Variants of a helical minibinder against a bacterial heme-binding protein

The target is a bacterial heme-binding protein, or possibly one domain of it. Its site combines helices and loops that present hydrophobic side chains, exposed backbone groups and several charges.

Target sequence: MKLQLALLSTLLATGLLHADHHASPPVSSRSTLTLDGAKKVLAAAEAFARANGAGPSIAIVDEGGHLIAFTRPEGGFVAGANVSIGKARTAAIFKKPTKDFEEIVNKGRFTMTALPDFTPLQGGVPITVAGQVVGAIGVSGAKSAQQDEEVAMAGARAIAETKLTQAAQ

Starting binder, 75 residues: SDLEEIDRELATVLAMFDSRRLSPRGQRELLRRARAMLRAVERAIRRYGSDPILDEARDFARIVIRVIEALIRAQ

In silico complex, binder last:
Amino acid sequence: MKLQLALLSTLLATGLLHADHHASPPVSSRSTLTLDGAKKVLAAAEAFARANGAGPSIAIVDEGGHLIAFTRPEGGFVAGANVSIGKARTAAIFKKPTKDFEEIVNKGRFTMTALPDFTPLQGGVPITVAGQVVGAIGVSGAKSAQQDEEVAMAGARAIAETKLTQAAQ
Amino acid sequence: SDLEEIDRELATVLAMFDSRRLSPRGQRELLRRARAMLRAVERAIRRYGSDPILDEARDFARIVIRVIEALIRAQ
């Protein structure tokens, strides 16, 4: 009884001291998608596409929508490359599958369309690690919009179980 | 070819649609280009049959048209 009450009082006092903060620090840390991580995502997406008889354009971007890695099939549409990059950028910036935005636009809700960097076509998905969006993958030129998304998800799953290390300040 | 024309127009329409702002003149030009691209894609589908890239270009053109028409109406 006494020992448990003393331990609880110590934990509460420590918690109150931590909660009584004057200001947030001006900077913080977060995980970012590395080139090696992007290459793993790309390889998994390509392998899934090949196993399902497709050769799409595939783009991997960071959390800000900037391109890290890209592949284009032989003889594909050149503009298909730009579409895959746009899907990846949209999924990264808005932290949602681009299918969600296609559904919204198709239902006549256009308020999101005033935003820049908006490609509302299925086939872009966020890359999430330990609950944090670290980037995105966009796919164009598979056999269908649904297969574009399946290829993207296969890529995103390739690093989904990665453990994040907490960096010292 | 028809496919090369569609490729060129898709790249142009995407670049214009991605821009942060369009003036009313820019909106009308984008609408004109998206409508022209939709017609070119529909011709290609009639001539060559359905294709995943043509279907995606058609779907994008339709989205752009709907969005830009709504923005013009809101002015």
């Amino acid at each position: 009884m006494k020992l448990q009450l003393a331990l609880l009082s110590t934990l509460l006092a420590t918690g109150l001291l931590h909660a009584d903060h004057h200001a947030s620090p001006p900077v913080s840390s977060r995980s970012t998608l590395t080139l090696d991580g992007a290459k793993k995502v790309l390889a998994a997406a390509e392998a899934f596409a090949r196993a399902n008889g497709a050769g799409p354009s595939i783009a991997i971007v960071d959390e800000g929508g900037h391109l890290i890695a890209f592949t284009r099939p032989e003889g594909g549409f050149v503009a298909g490359a730009n579409v895959s990059i746009g899907k990846a950028r949209t999924a990264a910036i808005f932290k949602k599958p681009t299918k969600d935005f296609e559904e919204i636009v198709n239902k006549g809700r256009f308020t999101m369309t005033a935003l820049p960097d908006f490609t509302p076509l299925q086939g872009g998905v966020p890359i999430t690690v330990a609950g944090q969006v670290v980037g995105a993958i966009g796919v164009s030129g598979a056999k269908s919009a649904q297969q574009d998304e399946e290829v993207a998800m296969a890529g995103a799953r390739a690093i989904a179980e990665t453990k994040l290390t907490q960096a010292a300040q | 070819s028809d496919l090369e024309e569609i490729d060129r127009e898709l790249a142009t329409v995407l670049a214009m649609f991605d821009s942060r702002r369009l003036s009313p003149r820019g909106q009308r030009e984008l609408l004109r280009r998206a409508r022209a691209m939709l017609r070119a894609v529909e011709r290609a589908i009639r001539r060559y049959g359905s294709d995943p890239i043509l279907d995606e270009a058609r779907d994008f053109a339709r989205i752009v048209i709907r969005v830009i028409e709504a923005l013009i109406r809101a002015q």

Binder helix 1 runs from the target's Phe77–Val83 stretch to its Pro116–Pro120 loop. Binder helix 3 meets target Lys87, Glu102, Val105, Phe110 and Leu121. All structures and outcomes here are computed predictions, not measurements. Each variant edits the template, meaning the best binder so far, and is compared with it.

1. D18M replaces Asp18 in helix 1, which forms a salt bridge with target Arg89. Predicted binding is about the same, and the template stays. Met18 rests against target Asp117, so either the salt bridge contributes little or the new packing offsets its loss.

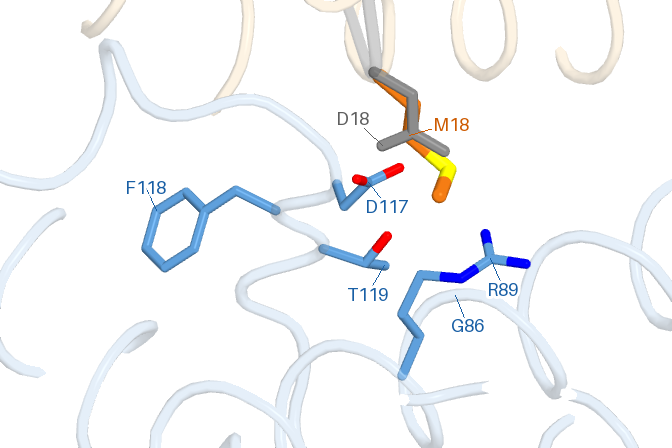
D18M beside target Arg89 and Asp117, with the old side chain gray, the new one orange and target residues blue. Throughout, dashed lines are the polar contacts of just the one model drawn; the description keeps to bonds found in a majority of the models.

2. D18N swaps the same aspartate, the partner of target Arg89, for its neutral amide. This is predicted to improve binding greatly and becomes the template. Asn18 hydrogen-bonds to target Thr119 and the Phe118 backbone, and its own backbone bonds to that of target Asp117. Unlike aspartate or methionine, asparagine has a side-chain hydrogen-bond donor, which probably suits this loop.

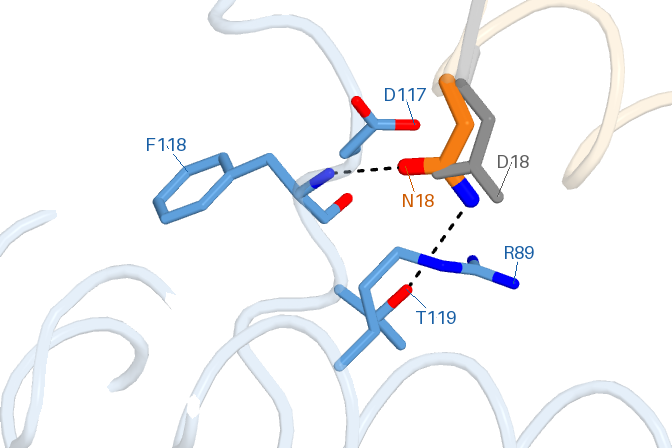
D18N with target Arg89, Asp117, Phe118 and Thr119.

3. S19W+E56S changes loop residue Ser19, which grazes target Pro116, and Glu56 in helix 3, which pairs with target Lys87 and hydrogen-bonds to Ser140 near Asp148. The pair is predicted to impair binding severely and is dropped. The binder can no longer be placed reliably. Lost polar contacts or the bulk of tryptophan could be responsible.

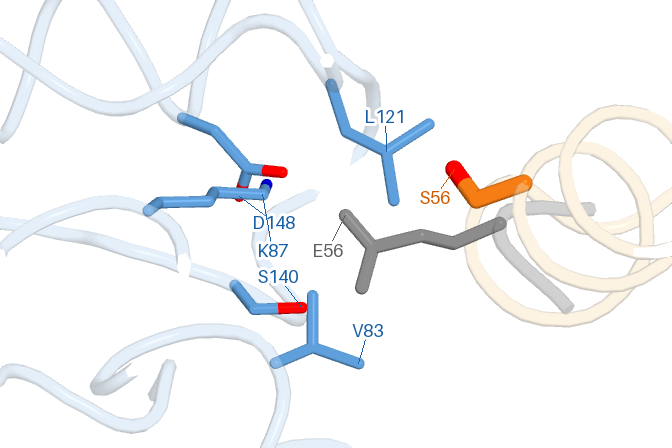
E56S with target Lys87, Ser140 and Asp148.

4. D7V+L14F alters helix 1, where Asp7 lies against target Phe77 and Val78 and hydrogen-bonds to the backbone of Val78 and Ala79, while Leu14 touches target Asn82 and Val83. Predicted binding is greatly impaired, so the template stands. Val7 retains only the Phe77 contact, and Phe14 adds target Thr119. The missing hydrogen bonds are a plausible cause, though this variant cannot separate the edits.

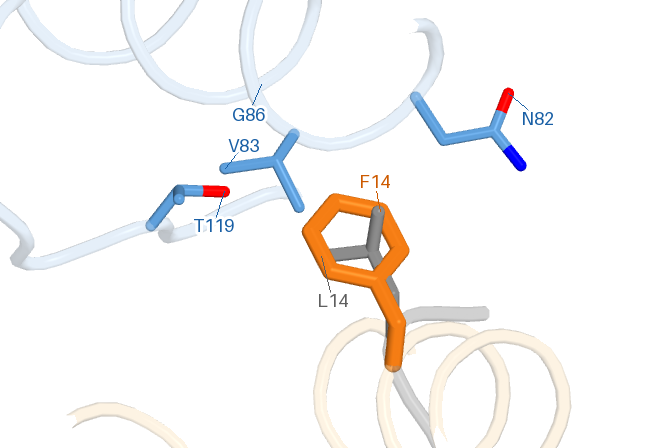
L14F with target Asn82, Val83 and Thr119.

5. F17I removes a helix 1 ring that sits against target Phe118 and Pro120. The edit is predicted to impair binding sharply and is not kept. No dependable bound arrangement emerges, so one can only infer that this loop prefers a broad aromatic face to a smaller, branched side chain.

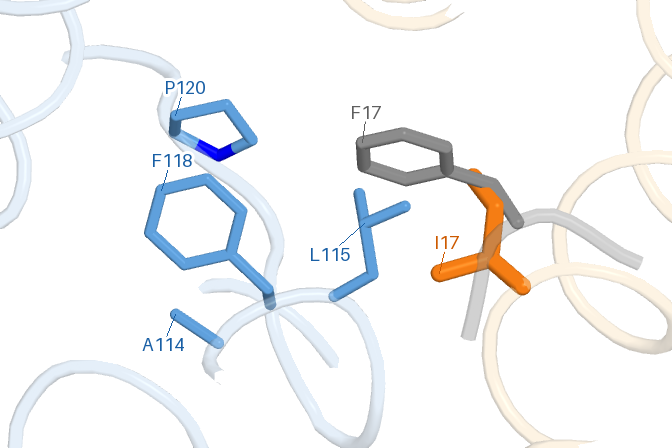
F17I with target Leu115, Phe118 and Pro120.

6. L3V shortens Leu3, which only brushes target Phe77 from the start of helix 1. The prediction is essentially unchanged, and the template keeps leucine. Val3 settles against Phe77, but this peripheral contact seems to matter little.

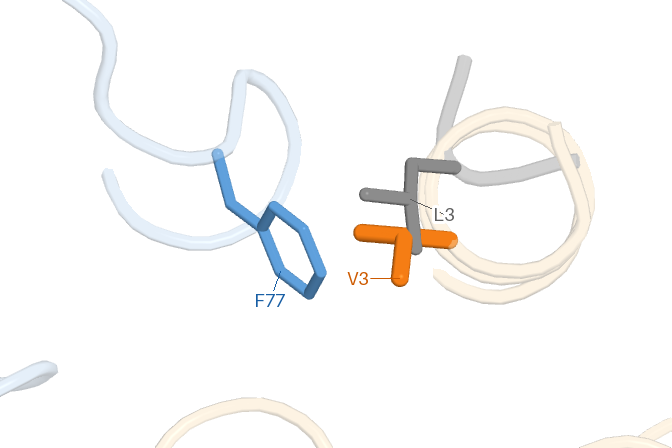
L3V with target Phe77.

7. S19T+D59R edits Ser19, in light contact with target Pro116, and Asp59 in helix 3, close to the likewise negative target Glu102. Together they are predicted to improve binding, and both enter the template. Arg59 forms a salt bridge with Glu102 and leans on target Leu121, while Thr19 has no lasting contact. Binder Arg66 gains a hydrogen bond to target Asn106, and binder Asn18 loses its backbone-to-backbone bond. Turning repulsion into attraction is the likely benefit, although neither edit is tested alone.

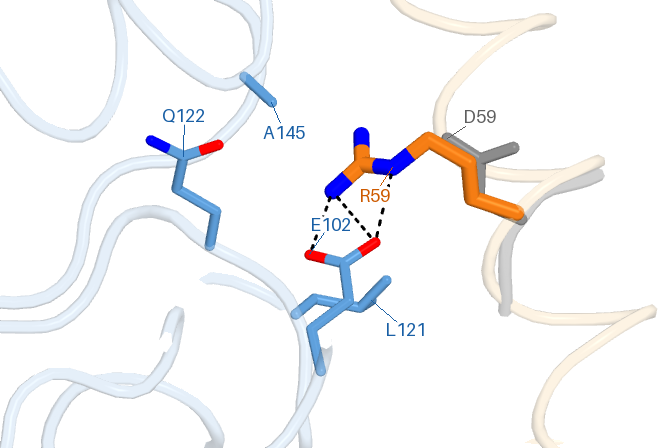
D59R with target Glu102 and Leu121.

8. D7V, now alone, replaces the aspartate that hydrogen-bonds to the backbone of target Val78 and Ala79. It is predicted to impair binding strongly, so Asp7 stays. Val7 touches only target Phe77, and its side chain cannot accept hydrogen bonds, which probably explains the loss. This edit could account for variant 4, leaving the effect of L14F unknown.

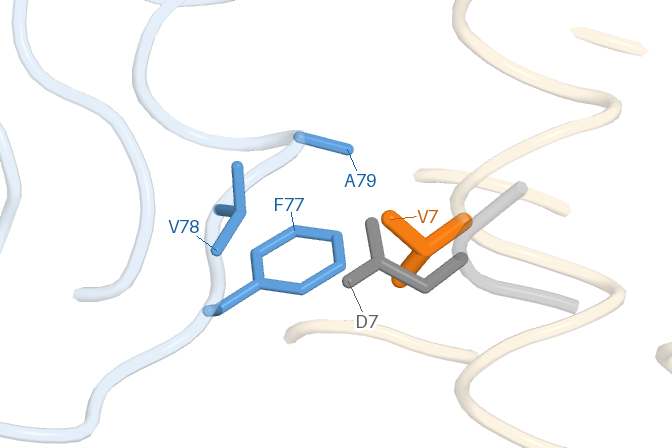
D7V with target Phe77, Val78 and Ala79.

9. P52E changes Pro52, which meets target Lys143 early in helix 3. Modelled binding hardly moves, and the edit is left out. Glu52 spreads along target Ala142–Ser144 and hydrogen-bonds to the Ala145 backbone. Its closeness to negative target Asp148, along with packing lost farther down helix 3, may cancel those gains.

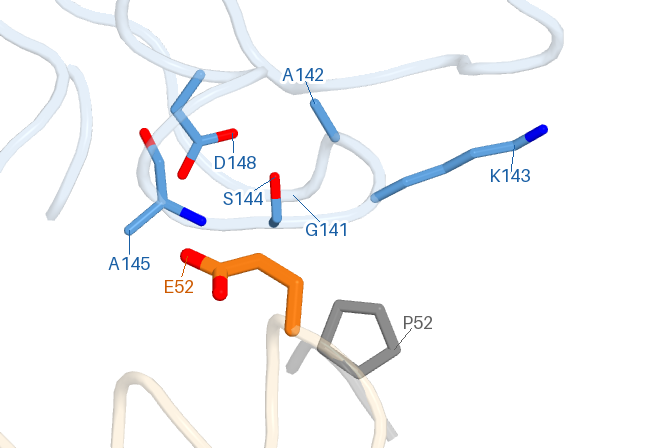
P52E with target Ala142, Lys143, Ser144, Ala145 and Asp148.

10. E56D trims one methylene from the glutamate that engages target Lys87 and Ser140. A large impairment of binding is predicted, and Glu56 is retained. Asp56 keeps both interactions and remains near target Asp148, so its contacts do not explain the result. Binder Arg59 now sits near target Lys87, perhaps reflecting an unfavorable shift to accommodate the shorter reach.

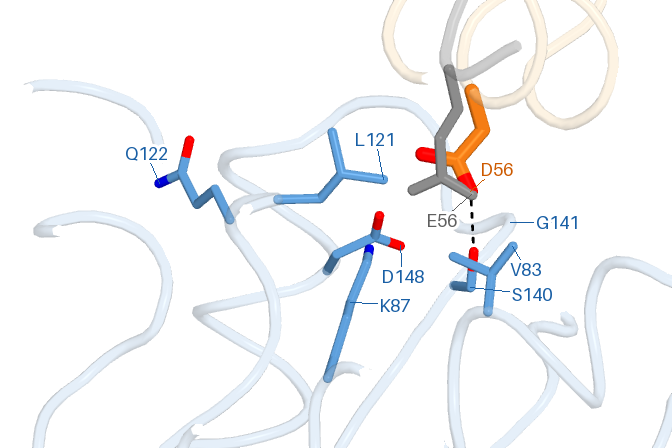
E56D with target Lys87, Ser140 and Asp148.

11. I63M+V67N changes helix 3, where Ile63 contacts target Glu102, Val105, Pro120 and Leu121, and Val67 contacts target Val105, Phe110 and Thr113. The combination is predicted to impair binding heavily and is set aside. Met63 keeps only Glu102 and Val105, while Asn67 trades its packing for a hydrogen bond to the Val105 backbone. Helix 1 also loses contacts. Poorer hydrophobic coverage is the likely cost, with each edit's share unresolved.

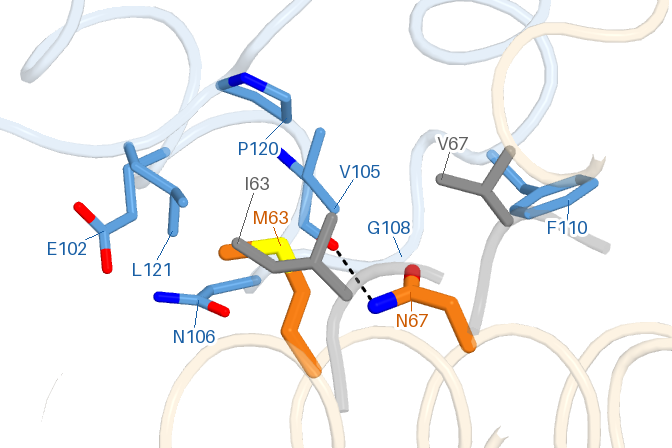
I63M+V67N with target Val105, Phe110, Pro120 and Leu121.

12. L10G removes a helix 1 side chain resting on target Ala79. This is predicted to impair binding, and the template is unchanged. Gly10 scarcely reaches Ala79, and glycine's flexibility may also weaken the helix.

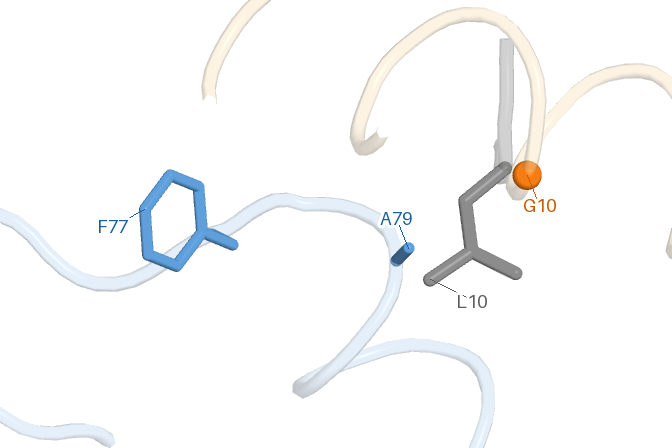
L10G with target Phe77 and Ala79.

13. F17V+N18I replaces Phe17, which lies against target Phe118 and Pro120, and Asn18, which hydrogen-bonds to the backbone of target Asp117 and Phe118. Binding is predicted to be severely impaired, and neither edit is kept. Both new side chains merely skim the target loop, and helix 3 loses some packing. The loss fits the preferences suggested by variants 2 and 5, without showing which dominates.

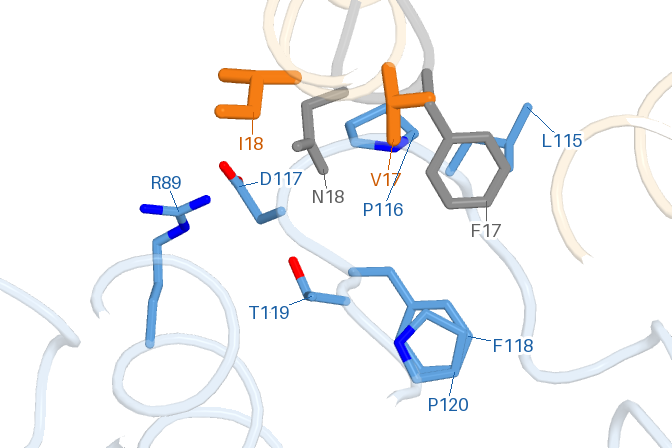
F17V+N18I with target Pro116, Asp117, Phe118 and Pro120.

14. R59K keeps the positive charge at the position contacting target Glu102 and Leu121. The swap is predicted to impair binding greatly, so arginine stays. Lys59 preserves the salt bridge and the Leu121 contact, but binder Ile63 loses its packing with target Glu102, Pro120 and Leu121. Charge alone appears insufficient, and arginine's longer reach and flat guanidinium group may support the neighboring fit.

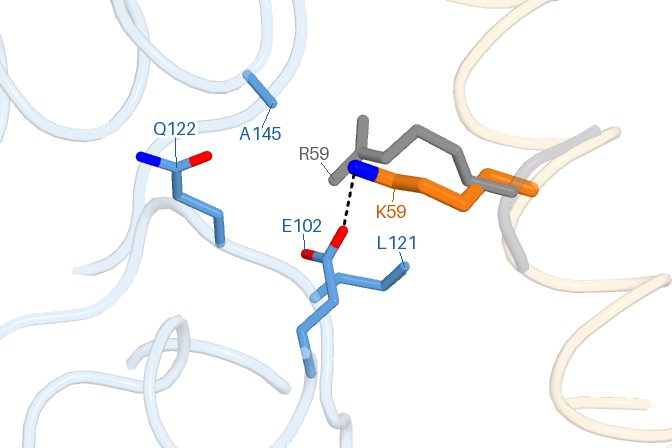
R59K with target Glu102 and Leu121.

15. L10M exchanges the leucine on target Ala79 for an unbranched hydrophobic residue. No appreciable change in binding is predicted, and Leu10 remains. Met10 makes the same contact. Taken with the glycine result, this suggests that the position needs nonpolar bulk but tolerates different shapes.

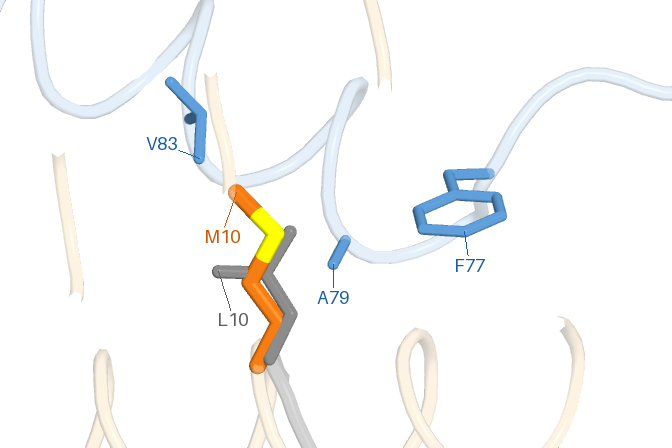
L10M with target Phe77, Ala79 and Val83.

16. A11L enlarges Ala11 in helix 1, which makes only glancing contact with target Ala79. The edit is predicted to improve binding and joins the template. Leu11 fits against target Ala79 and Asn82, and binder Glu56 gains contact with target Leu121. Leucine probably fills space that alanine leaves open, while still favoring a helix.

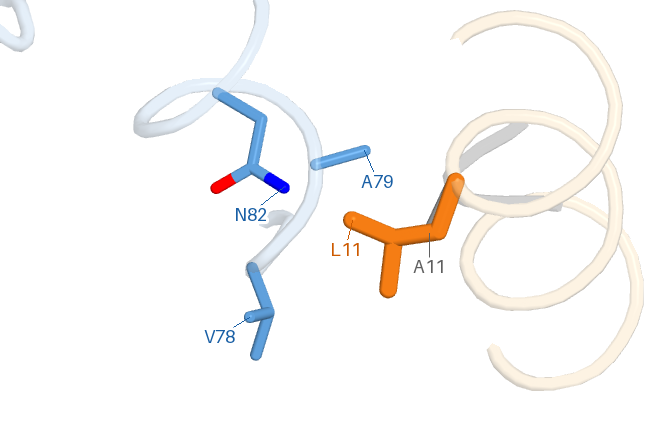
A11L with target Val78, Ala79 and Asn82.

The best design overall is variant 16, which carries A11L+D18N+S19T+D59R. It is predicted to bind far better than the start, and its interface is modelled with confidence.

Final sequence: SDLEEIDRELLTVLAMFNTRRLSPRGQRELLRRARAMLRAVERAIRRYGSDPILDEARRFARIVIRVIEALIRAQ

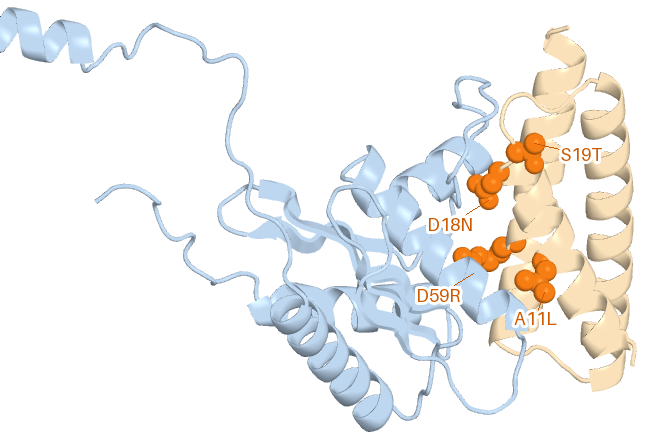
The final complex, with the target pale blue, the binder pale orange and side chains that differ from the start as orange spheres.

On binder helix 1, the predictions favor hydrophobic packing flanked by hydrogen bonds to the target backbone. Asp7 engages target Val78 and Ala79, and Asn18 engages target Asp117 and Phe118. Between them, the preferred residues are leucine or methionine at position 10, leucine at 11 and aromatic Phe17, with Leu14 retained against target Asn82 and Val83.

On helix 3, they favor charged side chains of suitable length and shape: Glu56 for target Lys87 and Ser140, and Arg59 for target Glu102. Hydrophobic Ile63 and Val67 cover the target patch around Val105, Phe110 and Leu121. The edits tried at binder positions 3 and 52 make little predicted difference. The predictions argue against valine at 7, glycine at 10, smaller branched residues at 17 and probably an acid at 59. They also disfavor aspartate at 56 and lysine at 59, even though both preserve the charge and the salt bridge.